# Side-chain replacements in a minibinder against a RelE/StbE toxin

The target was a RelE/StbE family addiction module toxin from Leptospiraceae.

Target sequence: MFQIAETETFEEEIKALRLQQRFDKARKTIYSMLKENPYYGKKLKGNYAGLYRYRLGDYRLIYSIDEEEQIVFMLHVVQRKDAY

Starting binder: MKKTKLDKLADELLEEFAKKLEEEKGAPPLERQVIIREIIKERLNVSEDQLSKLAAKGLAYYSIVAGKRLSKEKKEKARKAWRSFVRLHGKPI

Co-folded model of the target and the binder:
């Protein structure tokens, strides 16, 4: 089973978007799902290859998967319009 | 135990990622991956598939190593994991 690691950047972005309460409600479900199968998100292509995206309403969770260490890294959270 | 040439390069890459991403801190989140990719391309001879894997891991591990809140032990574990990955997939230019 994978472990979830949130980077400091991810935590800062949750604060900046004022998502603490909303994300806390969704976190258990999302993290339970990613721990079981981190490949549920959309695999990004091209210059963004290696990253995955999970949709959360108007927000996108950007993460990567380290199979060797069995860790899912939560890297960014952004509004859909700001991801690019 | 002595660091290999690739271990020194792996350490330098994390420092370069941190420096460049601080210079470009206004960049959109997905552009940070592009920045990491370009730095790797300048230092390592890798396939596109390995470049993608290295960039994604580099983005994660630079964040851990450059972070302010994690213990010295966790940062060193992250450095070792990153070095191992570079050794597995990288050839210096």
């Amino acid at each position: 089973m994978f472990q979830i690691a949130e980077t400091e950047t991810f935590e800062e972005e949750i604060k900046a978007l004022r998502l603490q309460q909303r994300f806390d409600k969704a976190r258990k479900t999302i993290y339970s799902m990613l721990k079981e199968n981190p490949y549920y998100g959309k695999k990004l292509k091209g210059n963004y290859a290696g990253l995955y995206r999970y949709r959360l309403g108007d927000y996108r969770l950007i993460y990567s998967i380290d199979e060797e260490e069995q860790i899912v890294f939560m890297l960014h959270v952004v509004q859909r319009k700001d991801a690019y | 135990m002595k660091k290999t040439k690739l271990d020194k390069l792996a350490d330098e890459l994390l420092e370069e990622f941190a420096k460049k991403l601080e210079e470009e801190k206004g960049a959109p989140p997905l552009e940070r991956q592009v920045i990491i990719r370009e730095i790797i391309k300048e230092r390592l001879n890798v396939s596109e598939d390995q470049l993608s894997k290295l960039a994604a891991k580099g983005l994660a591990y630079y964040s851990i190593v450059a972070g302010k809140r994690l213990s010295k032990e966790k940062k060193e574990k992250a450095r070792k994991a990153w070095r191992s990955f570079v050794r597995l997939h990288g050839k210096p230019i």

All structures and effects on binding described here were computed, not measured.

## L to F at position 30, A to Q at 60, F to K at 85

Binder L30, in helix 2, lay against target L44, Y48, I62, A83 and Y84. Binder A60 (helix 3) touched target F73, and binder F85 (helix 4) touched target E68. Together, the replacements greatly weakened the predicted interaction, leaving the start as the best design so far. The candidate could not be placed reliably, and no single replacement could be blamed.

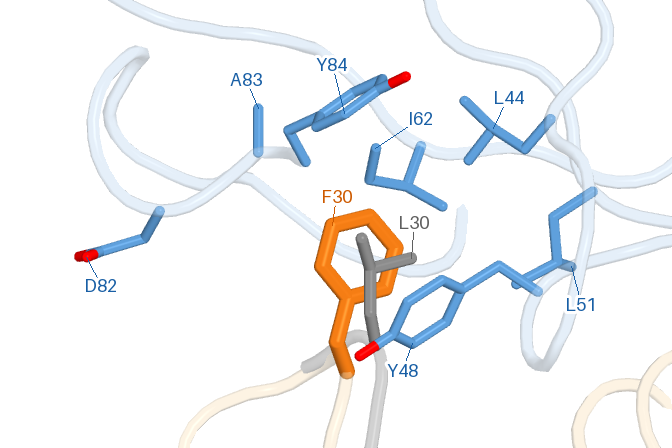
L to F at binder position 30 near target L44, Y48 and I62, with the old side chain gray, the new orange and target residues blue. Dashes in these pictures mark polar contacts in a single prediction; only those that persist from model to model count as bonds in the text.

## R to E at position 32, A to L at 60, L to Y at 70

Binder R32 grazed target H76, binder A60 met target F73, and binder loop residue L70 brushed target E8. The predicted hold loosened sharply, and the candidate was dropped. Its placement was uncertain, so crowding at position 60 remained only one possible cause.

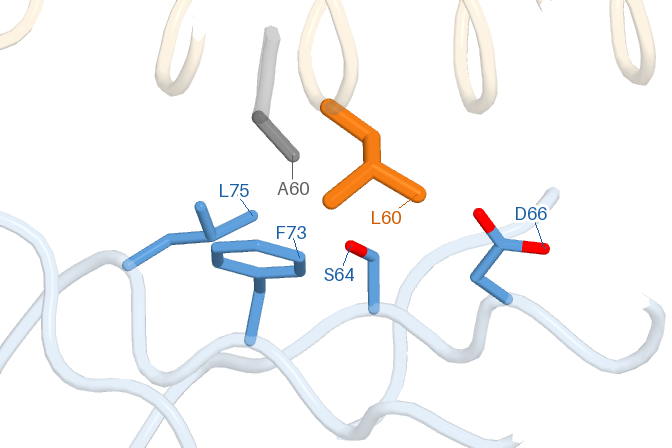
A to L at binder position 60, near target F73 and L75.

## A to L at position 56

Binder A56, in helix 3, rested against target G50. With leucine, the binder was predicted to hold far less firmly, and alanine stayed. No dependable pose emerged, but a helix lying so close to a glycine probably had little room for a larger side chain.

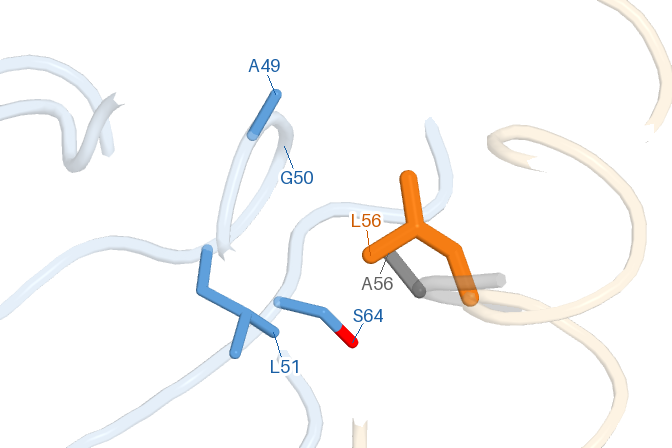
A to L at binder position 56, near target G50 and S64.

## P to E at position 28

Binder P28, in a loop, touched target Y84. The binder ended up with about the same predicted binding, and proline was retained. The glutamate sat near the like charge of target D82, and binder L30 lost its contacts with target L44 and A83, apparently at little cost.

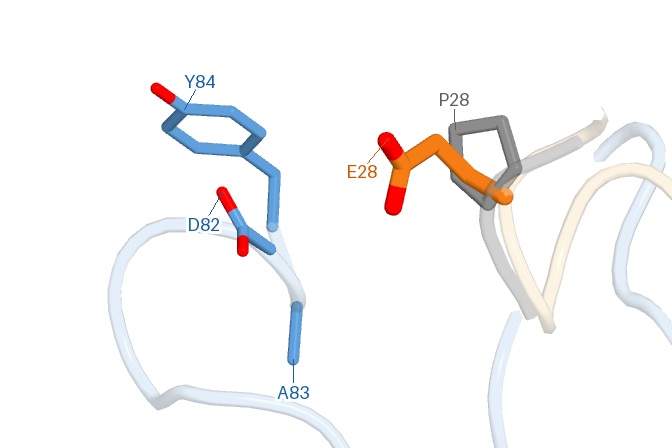
P to E at binder position 28, near target D82 and Y84.

## L to W at position 30

Besides its nonpolar contacts, binder L30 shared a backbone hydrogen bond with target A83. Tryptophan greatly weakened the predicted interaction and was rejected. It engaged only target Y48, through packing and a backbone hydrogen bond, while binder P28, Q33 and V34 each lost a contact. The large ring probably unsettled this stretch.

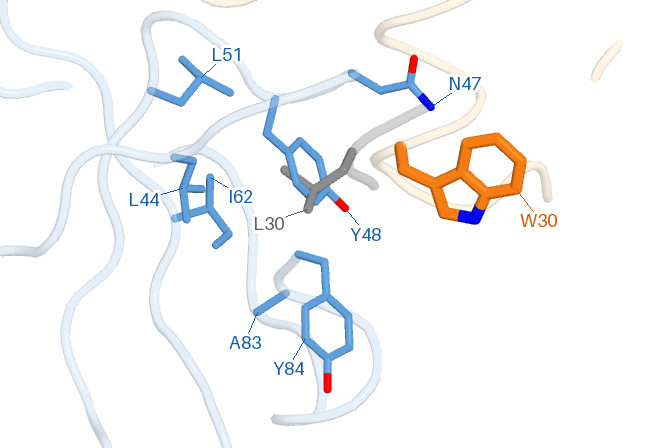
L to W at binder position 30, near target Y48, I62 and A83.

## Q to K at position 33

Binder Q33, in helix 2, lay against target Y48 and L51 and hydrogen-bonded to the backbone of target A49. With lysine, the predicted hold loosened greatly, so glutamine remained. The pose was unresolved, though a charge would plausibly be costly against these largely nonpolar neighbors.

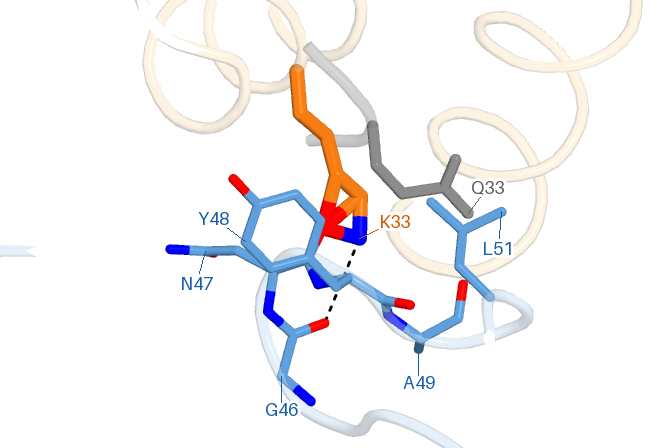
Q to K at binder position 33, near target Y48, A49 and L51.

## E to P at position 31, Q to N at 33, L to K at 59

Binder E31 hydrogen-bonded to target Y48, binder Q33 touched the same target loop, and binder L59 met target L75. The candidate was predicted to hold far less firmly and was discarded. No reliable pose was found. Proline could have distorted helix 2, asparagine fallen short, or lysine spoiled a nonpolar contact.

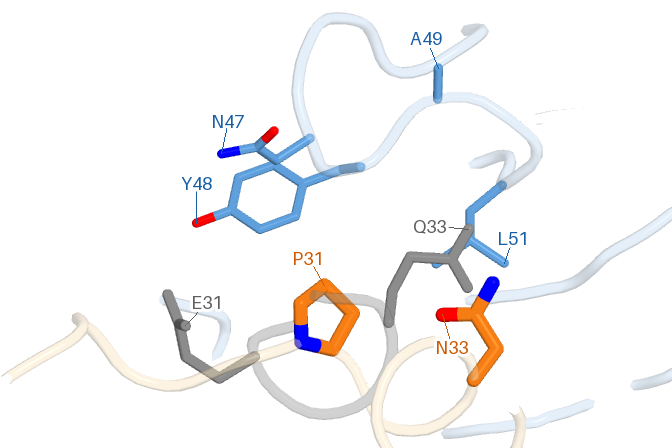
Q to N at binder position 33 and E to P at 31, overlaid on the earlier design's pose near target Y48 and A49.

## V to I at position 34, L to M at 59, F to V at 85

Binder V34 touched target N47 and Y48, while binder L59 and F85 touched target L75 and E68, respectively. Predicted binding ended up about as before, and the candidate was not adopted. Isoleucine kept both contacts, methionine only grazed target L75 and H76, and valine brushed target D66. These nonpolar exchanges seemed tolerable as a set.

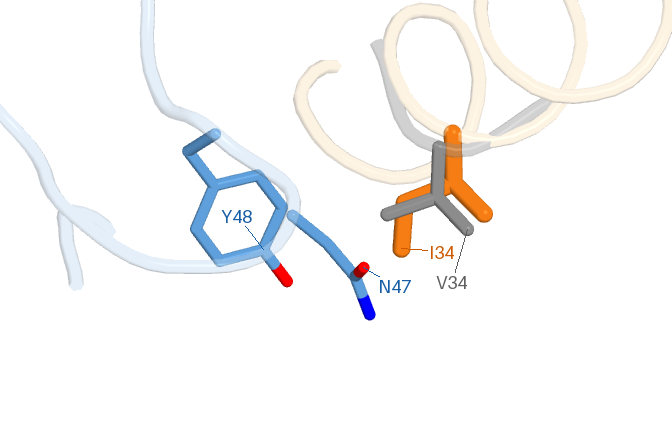
V to I at binder position 34, near target N47 and Y48.

## P to A at position 28

Binder P28 leaned on target Y84. Alanine left the predicted interaction essentially unchanged and was not carried forward. It preserved that contact, and since glutamate had also been tolerated, the position probably contributed little.

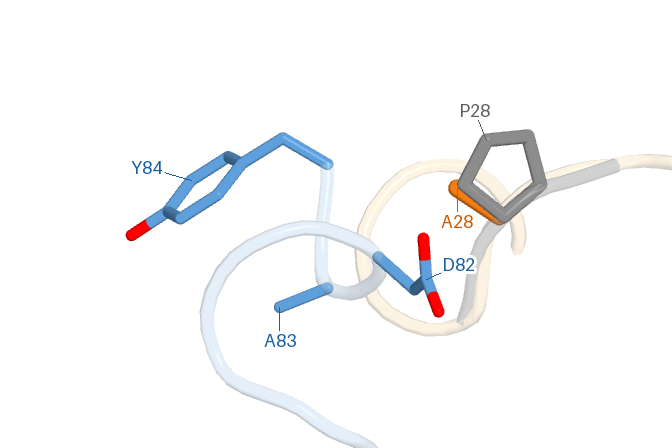
P to A at binder position 28, near target Y84.

## L to M at position 30, S to H at 63, R to N at 69

Binder L30 occupied its nonpolar site, and binder S63 touched target T7. Binder R69 contacted target E8 and formed a salt bridge with target E11. The predicted hold loosened, and the start remained the best design so far. Histidine gained a hydrogen bond to target T9, and asparagine one to target E8. However, the salt bridge vanished and methionine kept only target Y48, I62 and A83, losses that may have outweighed the gains.

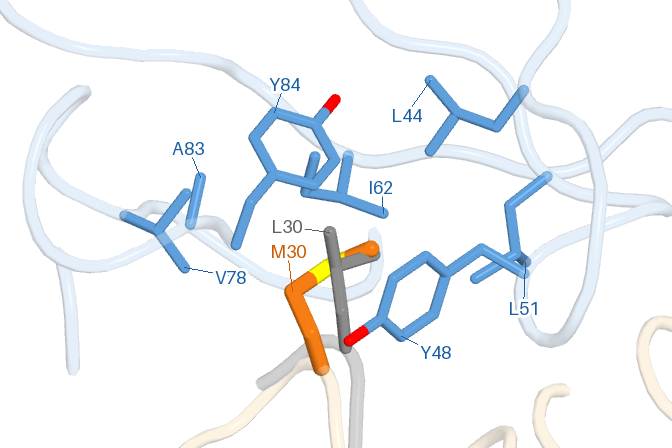
L to M at binder position 30, near target Y48, I62 and A83.

## Q to F at position 33

Binder Q33 combined packing against target Y48 and L51 with its hydrogen bond to the target A49 backbone. With phenylalanine, the binder was predicted to hold more firmly, and this became the best design so far. The ring covered all three target residues, while binder S52 took up a hydrogen bond to the A49 backbone. Better nonpolar coverage probably explained the gain, which came despite lost contacts at binder P28 and L30.

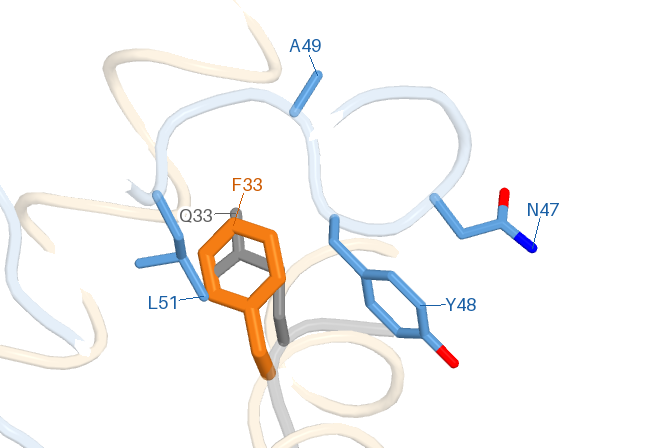
Q to F at binder position 33, near target Y48, A49 and L51.

## F to Y at position 33, A to T at 56, A to I at 60

Binder F33 covered target Y48, A49 and L51, while binder A56 and A60 met target G50 and F73. The candidate ended up with far worse predicted binding and was set aside. Tyrosine hydrogen-bonded to the target A49 backbone, threonine touched target S64 instead of G50, and isoleucine added target L75. Binder S52 and K57 lost contacts, suggesting that the bulkier residues displaced helix 3, although none was tested alone.

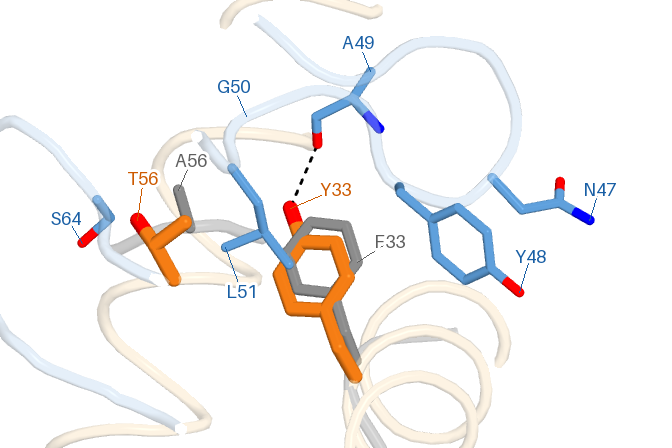
F to Y at binder position 33 and A to T at 56, near target Y48, G50 and S64.

## F to H at position 85

Binder F85 rested against target E68. Histidine strengthened the predicted interaction and joined F33 in the best design so far. It kept that contact and added a hydrogen bond to target D66, so a polar ring probably suited this acidic patch better. The gain came even though binder K57 lost its salt bridges to target D66 and E68, and binder S52 its hydrogen bond.

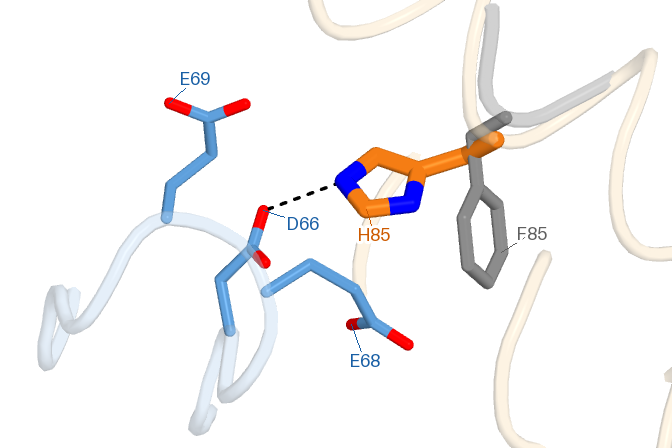
F to H at binder position 85, near target D66 and E68.

## K to E at position 72

Binder K72, in helix 4, had no lasting contact with the target. With glutamate, the predicted hold was about the same, and lysine stayed. The new side chain also made no steady contact, which likely explained why reversing the charge mattered so little.

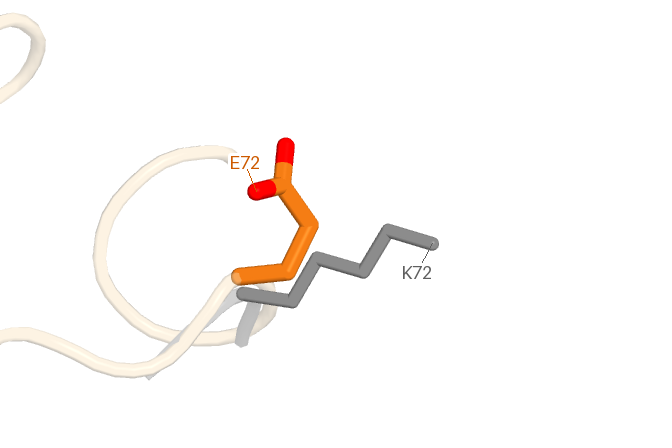
K to E at binder position 72, with no target residue close enough to draw.

## D to K at position 49, K to L at 57, G to A at 67

In helix 3, binder D49 made no steady target contact and binder K57 touched target D66. Binder loop residue G67 skimmed target E8. The candidate was predicted to hold more firmly and became the best design so far, with all three replacements kept. K49 still had no steady partner, L57 retained target D66, and A67 packed against target E8. Binder S52 regained its hydrogen bond, binder A56 formed a backbone hydrogen bond with target S64, and binder H85 settled against target D66. Helix 3 may have seated better, but no replacement could be credited individually.

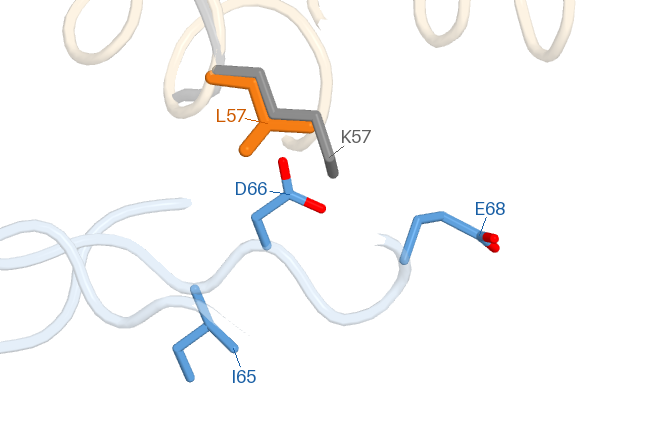
K to L at binder position 57, near target D66 and E68.

## K to H at position 68

Binder K68, in a loop, made a backbone hydrogen bond to target E8. Predicted binding ended up much as before, so lysine was kept. Histidine preserved that bond and added another to E8, suggesting that the backbone mattered more here than the side chain.

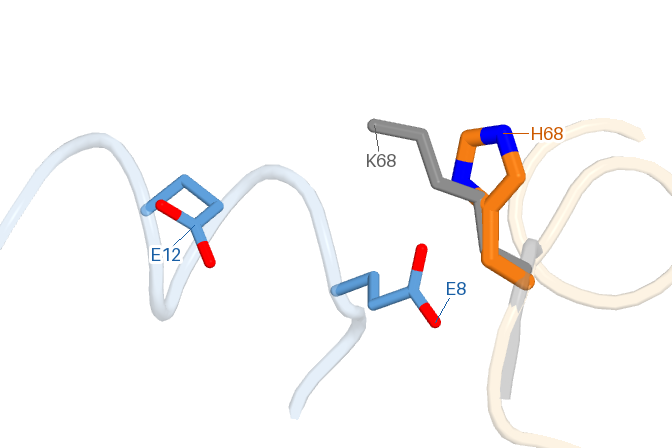
K to H at binder position 68, near target E8 and E12.

## Y to R at position 61

Binder Y61, in helix 3, hydrogen-bonded to target D66 and lay against target F73. Arginine greatly weakened the predicted interaction and was rejected. It still touched F73 and formed salt bridges with target D66 and E69, but binder A56, A81 and H85 each lost a contact. The rigid tyrosine ring probably supported the surrounding fit in a way that flexible arginine could not.

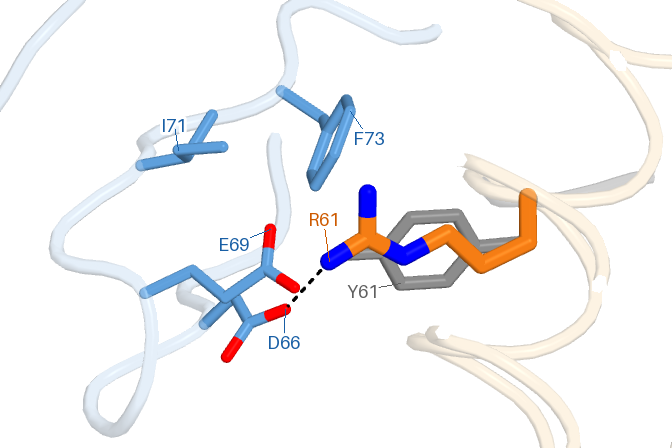
Y to R at binder position 61, near target D66, E69 and F73.

## The best design and what the target wants

The best design carried Q to F at position 33, D to K at 49, K to L at 57, G to A at 67 and F to H at 85. It was predicted to bind far better than the start, with a confidently modelled interface.

Final binder: MKKTKLDKLADELLEEFAKKLEEEKGAPPLERFVIIREIIKERLNVSEKQLSKLAALGLAYYSIVAAKRLSKEKKEKARKAWRSHVRLHGKPI

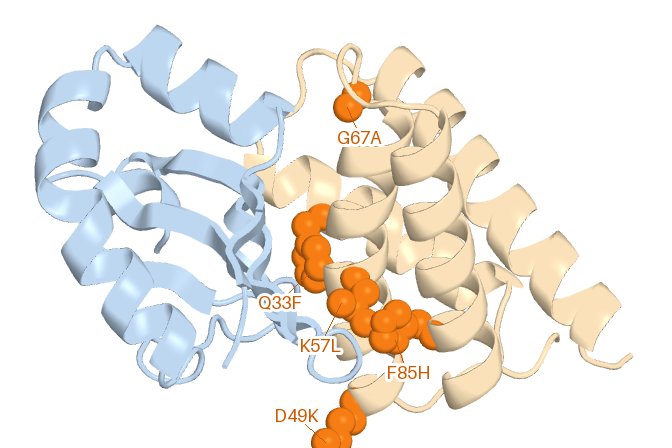
The final complex, with the target pale blue, the binder pale orange and side chains that differ from the start as orange spheres.

Against the target loop from N47 to L51, the predictions favored phenylalanine at binder position 33 and leucine at 30. Lysine at 33 and tryptophan at 30 were both costly.

Along helix 3, they favored a small residue at binder position 56, facing target G50. Nonpolar binder L59, A60 and I64 covered target L75 and F73. Every candidate that enlarged A60 fared far worse, though always with other replacements present.

At the acidic patch around target D66 and E68, the predictions favored rings that donate hydrogen bonds: tyrosine at binder position 61 and histidine at 85. The loop at binder positions 67 to 69 held target E8 through packing and backbone hydrogen bonds, while positions 28, 68 and 72 tolerated the replacements tried. Overall, the predictions favored a close fit over added salt bridges, and weighed against extra bulk at positions 30 and 56 or arginine at 61.